# A nanobody against a helical site on a Campylobacterales chemotaxis protein

A lone phenylalanine stands out among the aliphatic and acidic side chains of a largely helical site on the target, a chemotaxis protein from Campylobacterales (the sequence may be one domain of it). The binder is a nanobody of 113 residues. Nothing here is measured in a laboratory: every structure and every outcome is computed.

Target sequence: MAIDNSSYDSLENTYVKIQEFFDKNQLKAEHSAMIVKHEELAELLESFDVEALEEQSKDINALHKQLDEIKEVSEKIVENLNDVGDSVSSATKVASGLDEVFLKITKIIV

Starting nanobody: DVQLVESGGGLVQPGGSLRLSCAASESDLSGYSIAWYRQGPGEQRELVAVIINEDLTAYADSVKGRFTISRDNAKNMVYLLMSNLRPEDTAVYYCNRWGGDPWGQGTQVTVSS

Folding the sequences together gives this model.
């Protein structure tokens, strides 16, 4: 059975979109949280392995729901980035979304 | 680049408590997610607890209710308070930025009846 990597692909896209934002914009103090969390997302992507999670899961349906939620949050981060540009509100929403992603992933792994 | 040092381990009886410390010498830990891991003899390293920013925490089921992760940004420290320790908590404990590498030397916790 083919592994559905759409949650990983969504997180990778979010990483790339945040990097593109950094490349296009002068970074300011209001971006500091987003910069730190972008760095953490890079580390996460190196270890995020859907196949391994499925092999270890005691409840595959719960896992798939959790992965879908992660994908949804990840896609929302990109929407927030596109909507507002470099405003304080945009940076705050992106940072908060990344925290939500990290919490959801942590709860799967632990 | 980020060098984290674990301390506070030791020998303790079942039911006892220990507080582990995670310190950085050259990097500000504030803003980063910091995790505690442990590795028992012949075991793979497992995630025990994470603190995401100031307020968001998560714990492995095996330690939930017994361990508390916290941070003190003024001292640039992260702590793991371990209570009601059991023999199965025996391991080398490591802290690291969440998902990060390389590992420090760790601190040994031995719970012996």
């Amino acid at each position: 059975m083919a592994i559905d990597n759409s949650s990983y692909d969504s997180l990778e896209n979010t990483y790339v979109k945040i990097q593109e934002f950094f490349d296009k914009n002068q970074l300011k103090a209001e971006h500091s949280a987003m910069i730190v969390k972008h760095e953490e997302l890079a580390e996460l992507l190196e270890s995020f392995d859907v196949e391994a999670l499925e092999e270890q899961s005691k409840d595959i349906n719960a896992l798939h729901k959790q992965l879908d939620e992660i994908k949804e949050v990840s896609e929302k981060i990109v929407e927030n980035l596109n909507d507002v540009g470099d405003s304080v509100s945009s940076a705050t929403k992106v940072a908060s979304g990344l925290d939500e992603v990290f919490l959801k992933i942590t709860k799967i792994i632990v | 680049d980020v060098q984290l040092v674990e301390s506070g381990g030791g020998l303790v009886q079942p039911g006892g408590s220990l507080r582990l410390s995670c310190a950085a010498s050259e990097s500000d830990l504030s803003g980063y997610s910091i995790a505690w891991y442990r590795q028992g003899p012949g075991e793979q390293r497992e995630l025990v607890a994470v603190i995401i920013n100031e307020d968001l925490t998560a714990y492995a089921d095996s330690v939930k209710g017994r361990f508390t992760i916290s941070r003190d940004n003024a001292k640039n420290m992260v702590y793991l308070l371990m209570s009601n320790l059991r023999p199965e908590d025996t391991a080398v404990y490591y802290c690291n930025r969440w998902g990060g590498d390389p590992w420090g030397q760790g601190t040994q916790v031995t719970v012996s009846s």

Numbering is sequential along each chain and follows no antibody scheme. Each trial mutates the nanobody and is compared with the working design, the best so far.

At the start, the target's Phe102 meets the binder's Ile52 (CDR2) and Trp98 (CDR3). In CDR1, Tyr32 rests on target Val36 and Ser33 hydrogen-bonds to target Glu40, while framework Leu47 covers target Ile109 and Val110.

## CDR2 and the base of CDR3

The first trial pairs Tyr59Val with Arg97Pro and scores far below the starting design. Binder Tyr59 only grazes target Val110, whereas Arg97 forms a salt bridge with target Glu39. The variant yields no reliable complex. Proline removes the charge and restricts the backbone, which may be the greater disturbance.

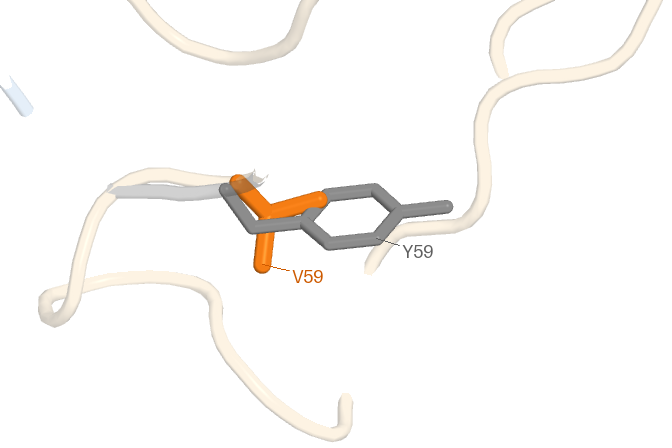
Tyr59Val laid onto the earlier pose, with the old side chain gray and the new one orange; target residues, blue in these close-ups, are too distant to be drawn. Here and below, any dashes link polar atoms that lie close in one sampled model; the description keeps to bonds found in a majority of the models.

Ile52Val with Arg97Tyr is also strongly disfavored by the calculation. Valine shortens a side chain that lies against target Asp99, Phe102 and Leu103, and tyrosine cannot replace the salt bridge. Again no dependable pose emerges, and either mutation could be responsible.

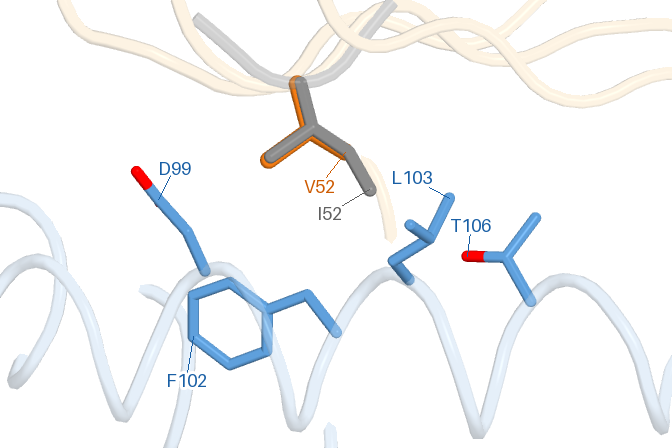
Ile52Val laid onto the earlier pose, with target Asp99, Phe102, Leu103 and Thr106.

## CDR1 and CDR3 along one target helix

With Gly31Phe, the nanobody is predicted to bind more tightly. Glycine at this CDR1 position merely skims target Val36, Lys37 and Glu40. Phenylalanine covers target Ser32, Ala33 and Val36 and gains a backbone hydrogen bond to Lys37. These small side chains plausibly leave room for a flat ring. The mutation enters the working design.

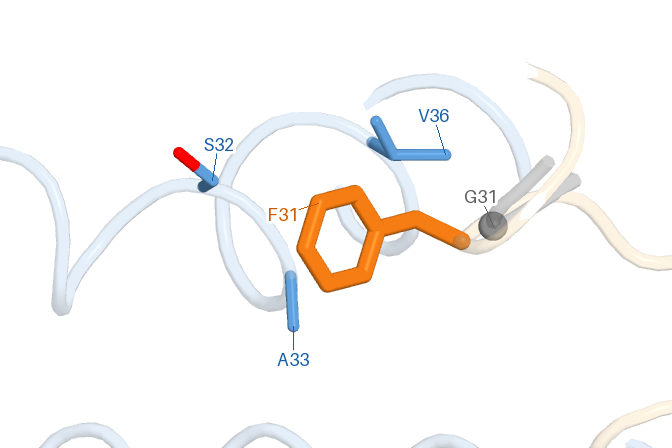
Gly31Phe with target Ser32, Ala33 and Val36.

Gly99Leu, in CDR3, scores above that design and is kept too. Where glycine hardly reaches target Glu43, leucine lies against both Glu43 and Leu44, probably burying nonpolar surface. Binder Trp98 trades target Leu44 for Ile105, and binder Ala58 leaves target Thr106.

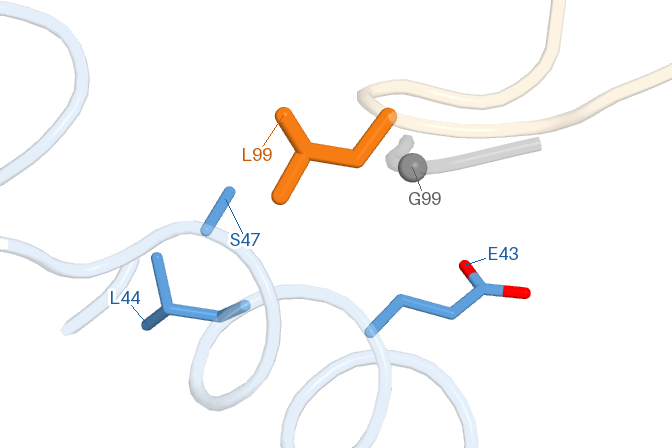
Gly99Leu with target Glu43, Leu44 and Ser47.

The combination of Phe31Gly and Arg97Leu is predicted to bind more weakly. Glycine gives up the ring's contacts, and leucine finds no stable partner where arginine now pairs with target Glu43. Undoing the earlier gain at position 31 could suffice to explain the decline, so the cost of losing arginine is unclear.

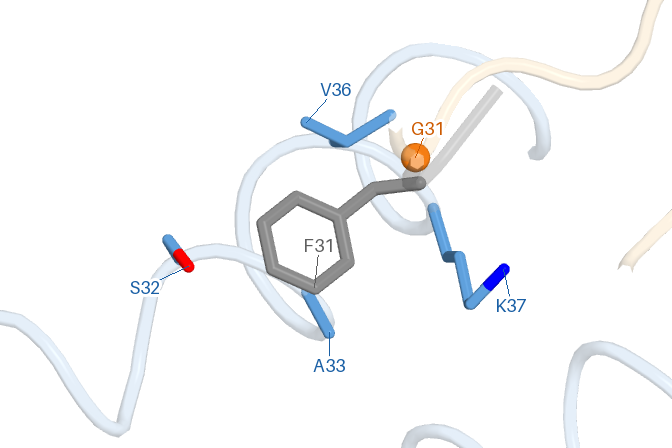
Phe31Gly with target Ser32, Ala33, Val36 and Lys37.

## Around target Glu40, Asp99 and Val110

Ser33Thr together with Asn53Thr is favored by the calculation, and both are carried forward. Binder Thr33 preserves serine's backbone and side-chain hydrogen bonds to target Glu40, while Thr53 loses asparagine's bond to target Asp99. Binder Ala58 and Trp98 regain target Thr106 and Leu44, respectively, though Leu56 leaves target Leu103. The binder may be better seated, but neither mutation can be credited alone.

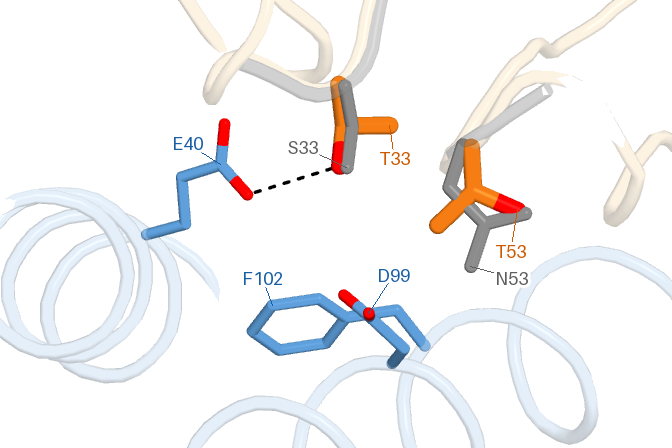
Ser33Thr and Asn53Thr with target Glu40, Asp99 and Phe102.

Tyr59Ser scores level with the working design and is not adopted. Serine, like tyrosine, makes only glancing contact with target Val110, so the ring appears to contribute little.

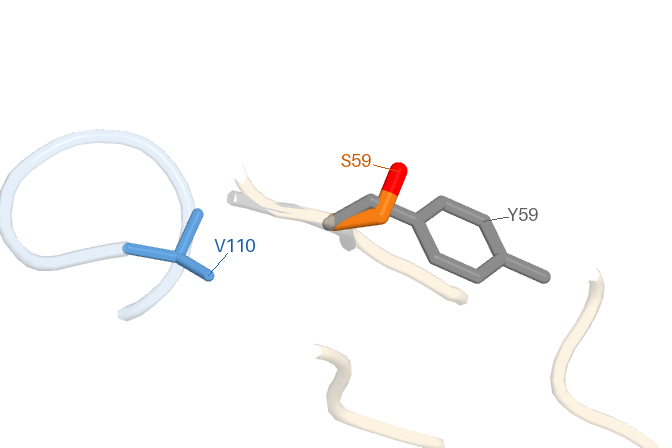
Tyr59Ser with target Val110.

## The CDR1 face and its neighbors

Phe31Tyr leaves predicted binding essentially unchanged. Tyrosine covers the same target Ser32, Ala33 and Val36 and keeps the backbone bond to Lys37. The added hydroxyl seems to offer nothing, and phenylalanine stays.

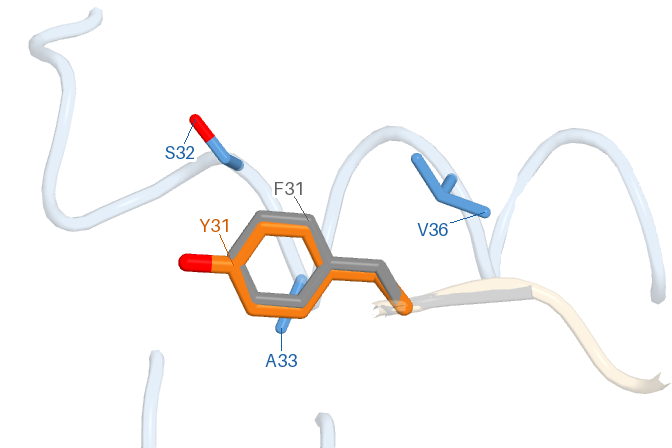
Phe31Tyr with target Ser32, Ala33 and Val36.

Thr33Val is predicted to bind much more weakly. Valine has nearly threonine's shape but no hydroxyl, and the hydrogen bonds to target Glu40 vanish, leaving a faint contact with Leu44. The pose shifts, pulling binder Phe31 off its patch. The hydroxyl thus appears to help position the whole nanobody.

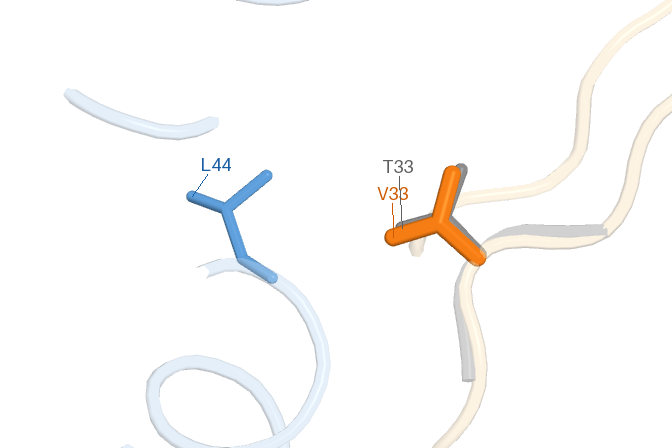
Thr33Val with target Leu44, the old binder laid onto the new pose.

Introducing Thr33Asn with Leu99Glu gives a variant that scores far below the working design. Asparagine retains the bonds to target Glu40 and also presses against Phe102. Glutamate loses target Leu44, stays beside Glu43 and hydrogen-bonds to Ser47. An acid in place of leucine on this acidic helix is a likely liability, although crowding by asparagine cannot be excluded.

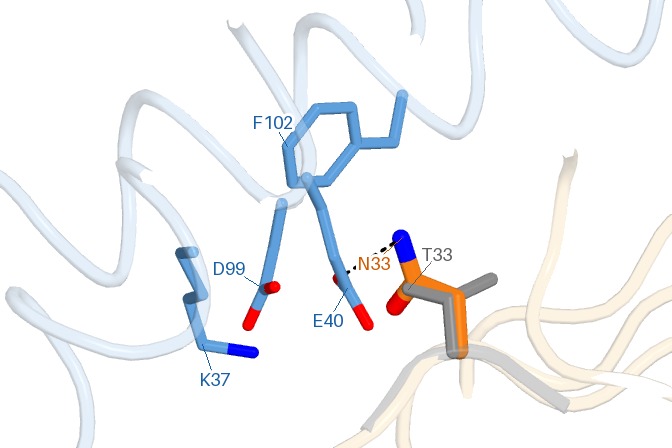
Thr33Asn with target Lys37, Glu40, Asp99 and Phe102.

## The CDR2 side

The calculation neither favors nor disfavors Leu56Ser. Leucine touches target Asp99 and serine touches Leu103 instead, suggesting that this position does not depend on a large hydrophobic group. Leucine is retained.

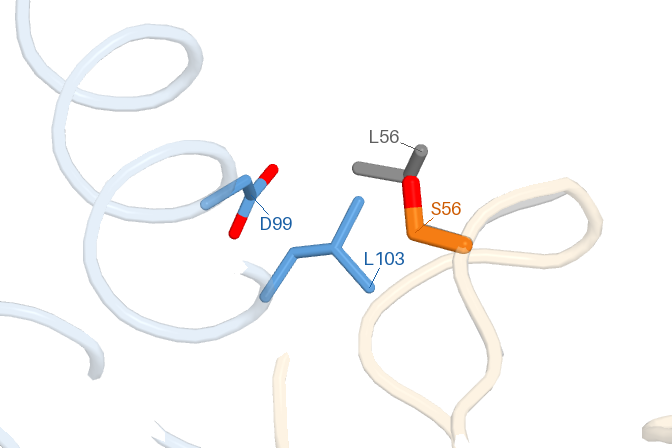
Leu56Ser with target Asp99 and Leu103.

Tyr59Lys scores about the same as the working design, which stands. Lysine also just brushes target Val110, and its charge finds no partner, as expected at the rim of an interface.

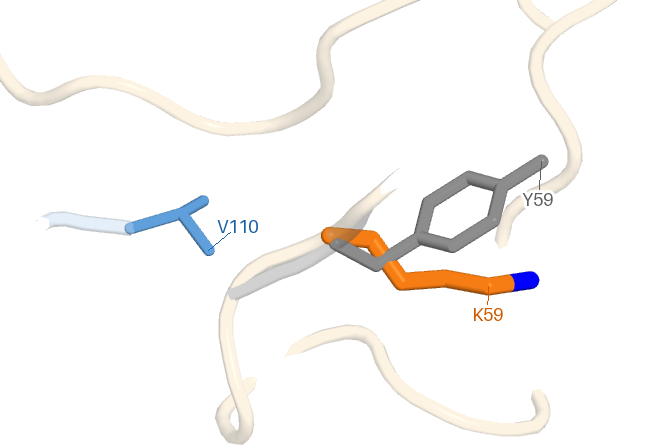
Tyr59Lys with target Val110.

Ile52Tyr combined with Thr53His is heavily disfavored by the calculation. Tyrosine keeps isoleucine's partners and adds a hydrogen bond to target Thr106. Histidine reaches target Ala33 and Lys37 and makes a backbone bond to Asp99, which threonine scarcely meets. However, binder Val50 and Ala58 lose target Thr106, and binder Leu47 loses Ile109. The added bulk may lever this neighboring surface away.

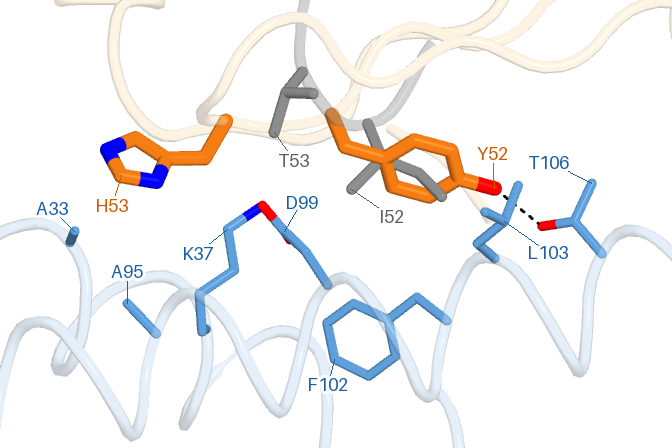
Ile52Tyr and Thr53His with target Ala33, Lys37, Ala95, Asp99, Phe102, Leu103 and Thr106.

## The patch around target Val36

For Tyr32Val, predicted binding is far weaker. Tyrosine rests on target Val36, whereas valine only skirts Glu43 in a shifted pose. Binder Phe31 slides from target Ser32 and Ala33 toward Glu39 and Glu40 and loses its bond to Lys37. The tyrosine probably helps hold CDR1 in register.

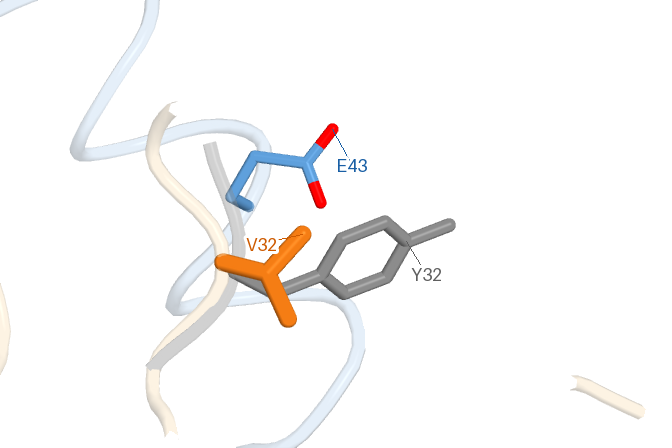
Tyr32Val with target Glu43, the old binder laid onto the new pose.

Phe31Ile scores below the working design. Isoleucine keeps target Val36 but loses Ser32, Ala33 and the backbone bond to Lys37. Since tyrosine is tolerated and glycine is poorer, this patch seems to reward a broad ring over hydrophobicity alone.

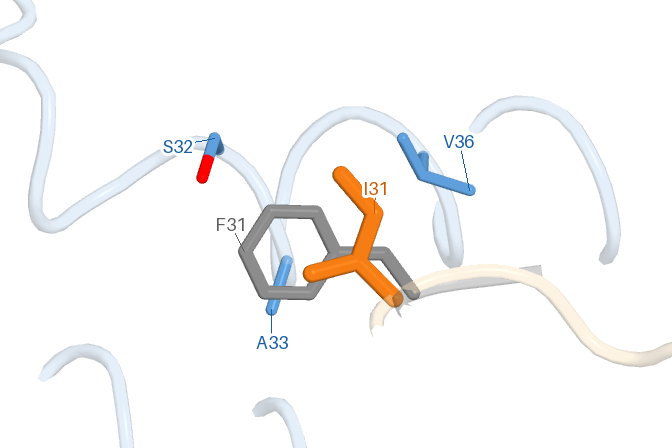
Phe31Ile with target Ser32, Ala33 and Val36.

## The hydrophobic contacts of CDR3 and CDR2

A variant carrying Arg97Asn and Leu99Ser is predicted to bind far more weakly. Asparagine makes no lasting contact in place of the salt bridge to target Glu43, and serine loses Leu44 and hardly reaches Glu43. Binder Trp98 also loses target Ile109. Charge pairing and nonpolar contact disappear together, so their shares cannot be separated.

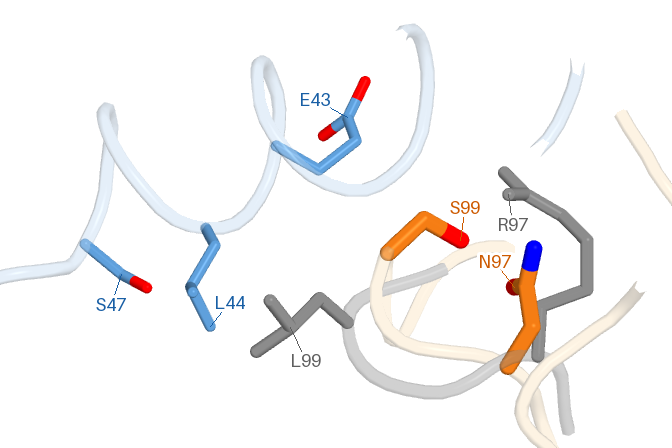
Leu99Ser and Arg97Asn with target Glu43, Leu44 and Ser47.

Ile52Leu with Leu99Glu falls far below the working design in the calculation. Leucine keeps target Asp99, Phe102 and Leu103, but glutamate leaves Leu44 and sits near the like charges of target Glu39 and Glu40. Binder Trp98 loses target Leu44 and Ile105, and Phe31 loses its bond to Lys37. Repulsion is a plausible cause, though the altered branching at position 52 may contribute.

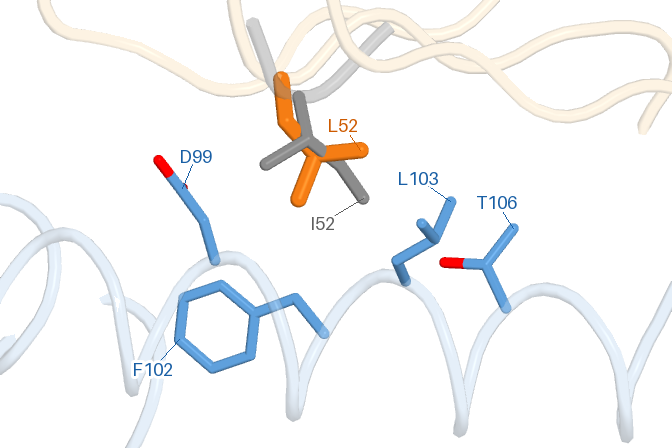
Ile52Leu with target Asp99, Phe102, Leu103 and Thr106.

## What the target asks of a binder

The best design carries Gly31Phe, Ser33Thr, Asn53Thr and Gly99Leu. It scores far above the starting nanobody, and its interface is predicted with confidence.

Final nanobody: DVQLVESGGGLVQPGGSLRLSCAASESDLSFYTIAWYRQGPGEQRELVAVIITEDLTAYADSVKGRFTISRDNAKNMVYLLMSNLRPEDTAVYYCNRWLGDPWGQGTQVTVSS

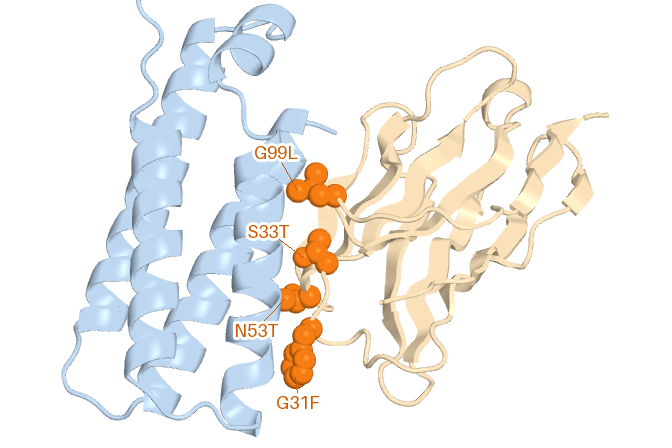
The final complex, with the target pale blue, the binder pale orange and the side chains that differ from the start as orange spheres.

In CDR1, the predictions favor an aromatic ring at position 31 over target Ser32, Ala33 and Val36, tyrosine at 32 against Val36, and a small hydroxyl side chain at 33 for target Glu40. In CDR3, they favor leucine at 99 against target Glu43 and Leu44. Binder Trp98 spans target Leu44, Phe102, Ile105, Thr106 and Ile109, but is never varied.

Binder Ile52 against target Phe102 and Arg97 beside the glutamates appear worth keeping: every variant replacing either is disfavored, though always with a second mutation present. Positions 56 and 59 accept the polar residues tried there alone, without gain.

The calculations argue against valine at 32 or 33, isoleucine or glycine at 31 and, less certainly, an acid at 99 or bulky rings at 52 and 53 together. On this surface, added hydrogen bonds do not appear to make up for lost nonpolar contact.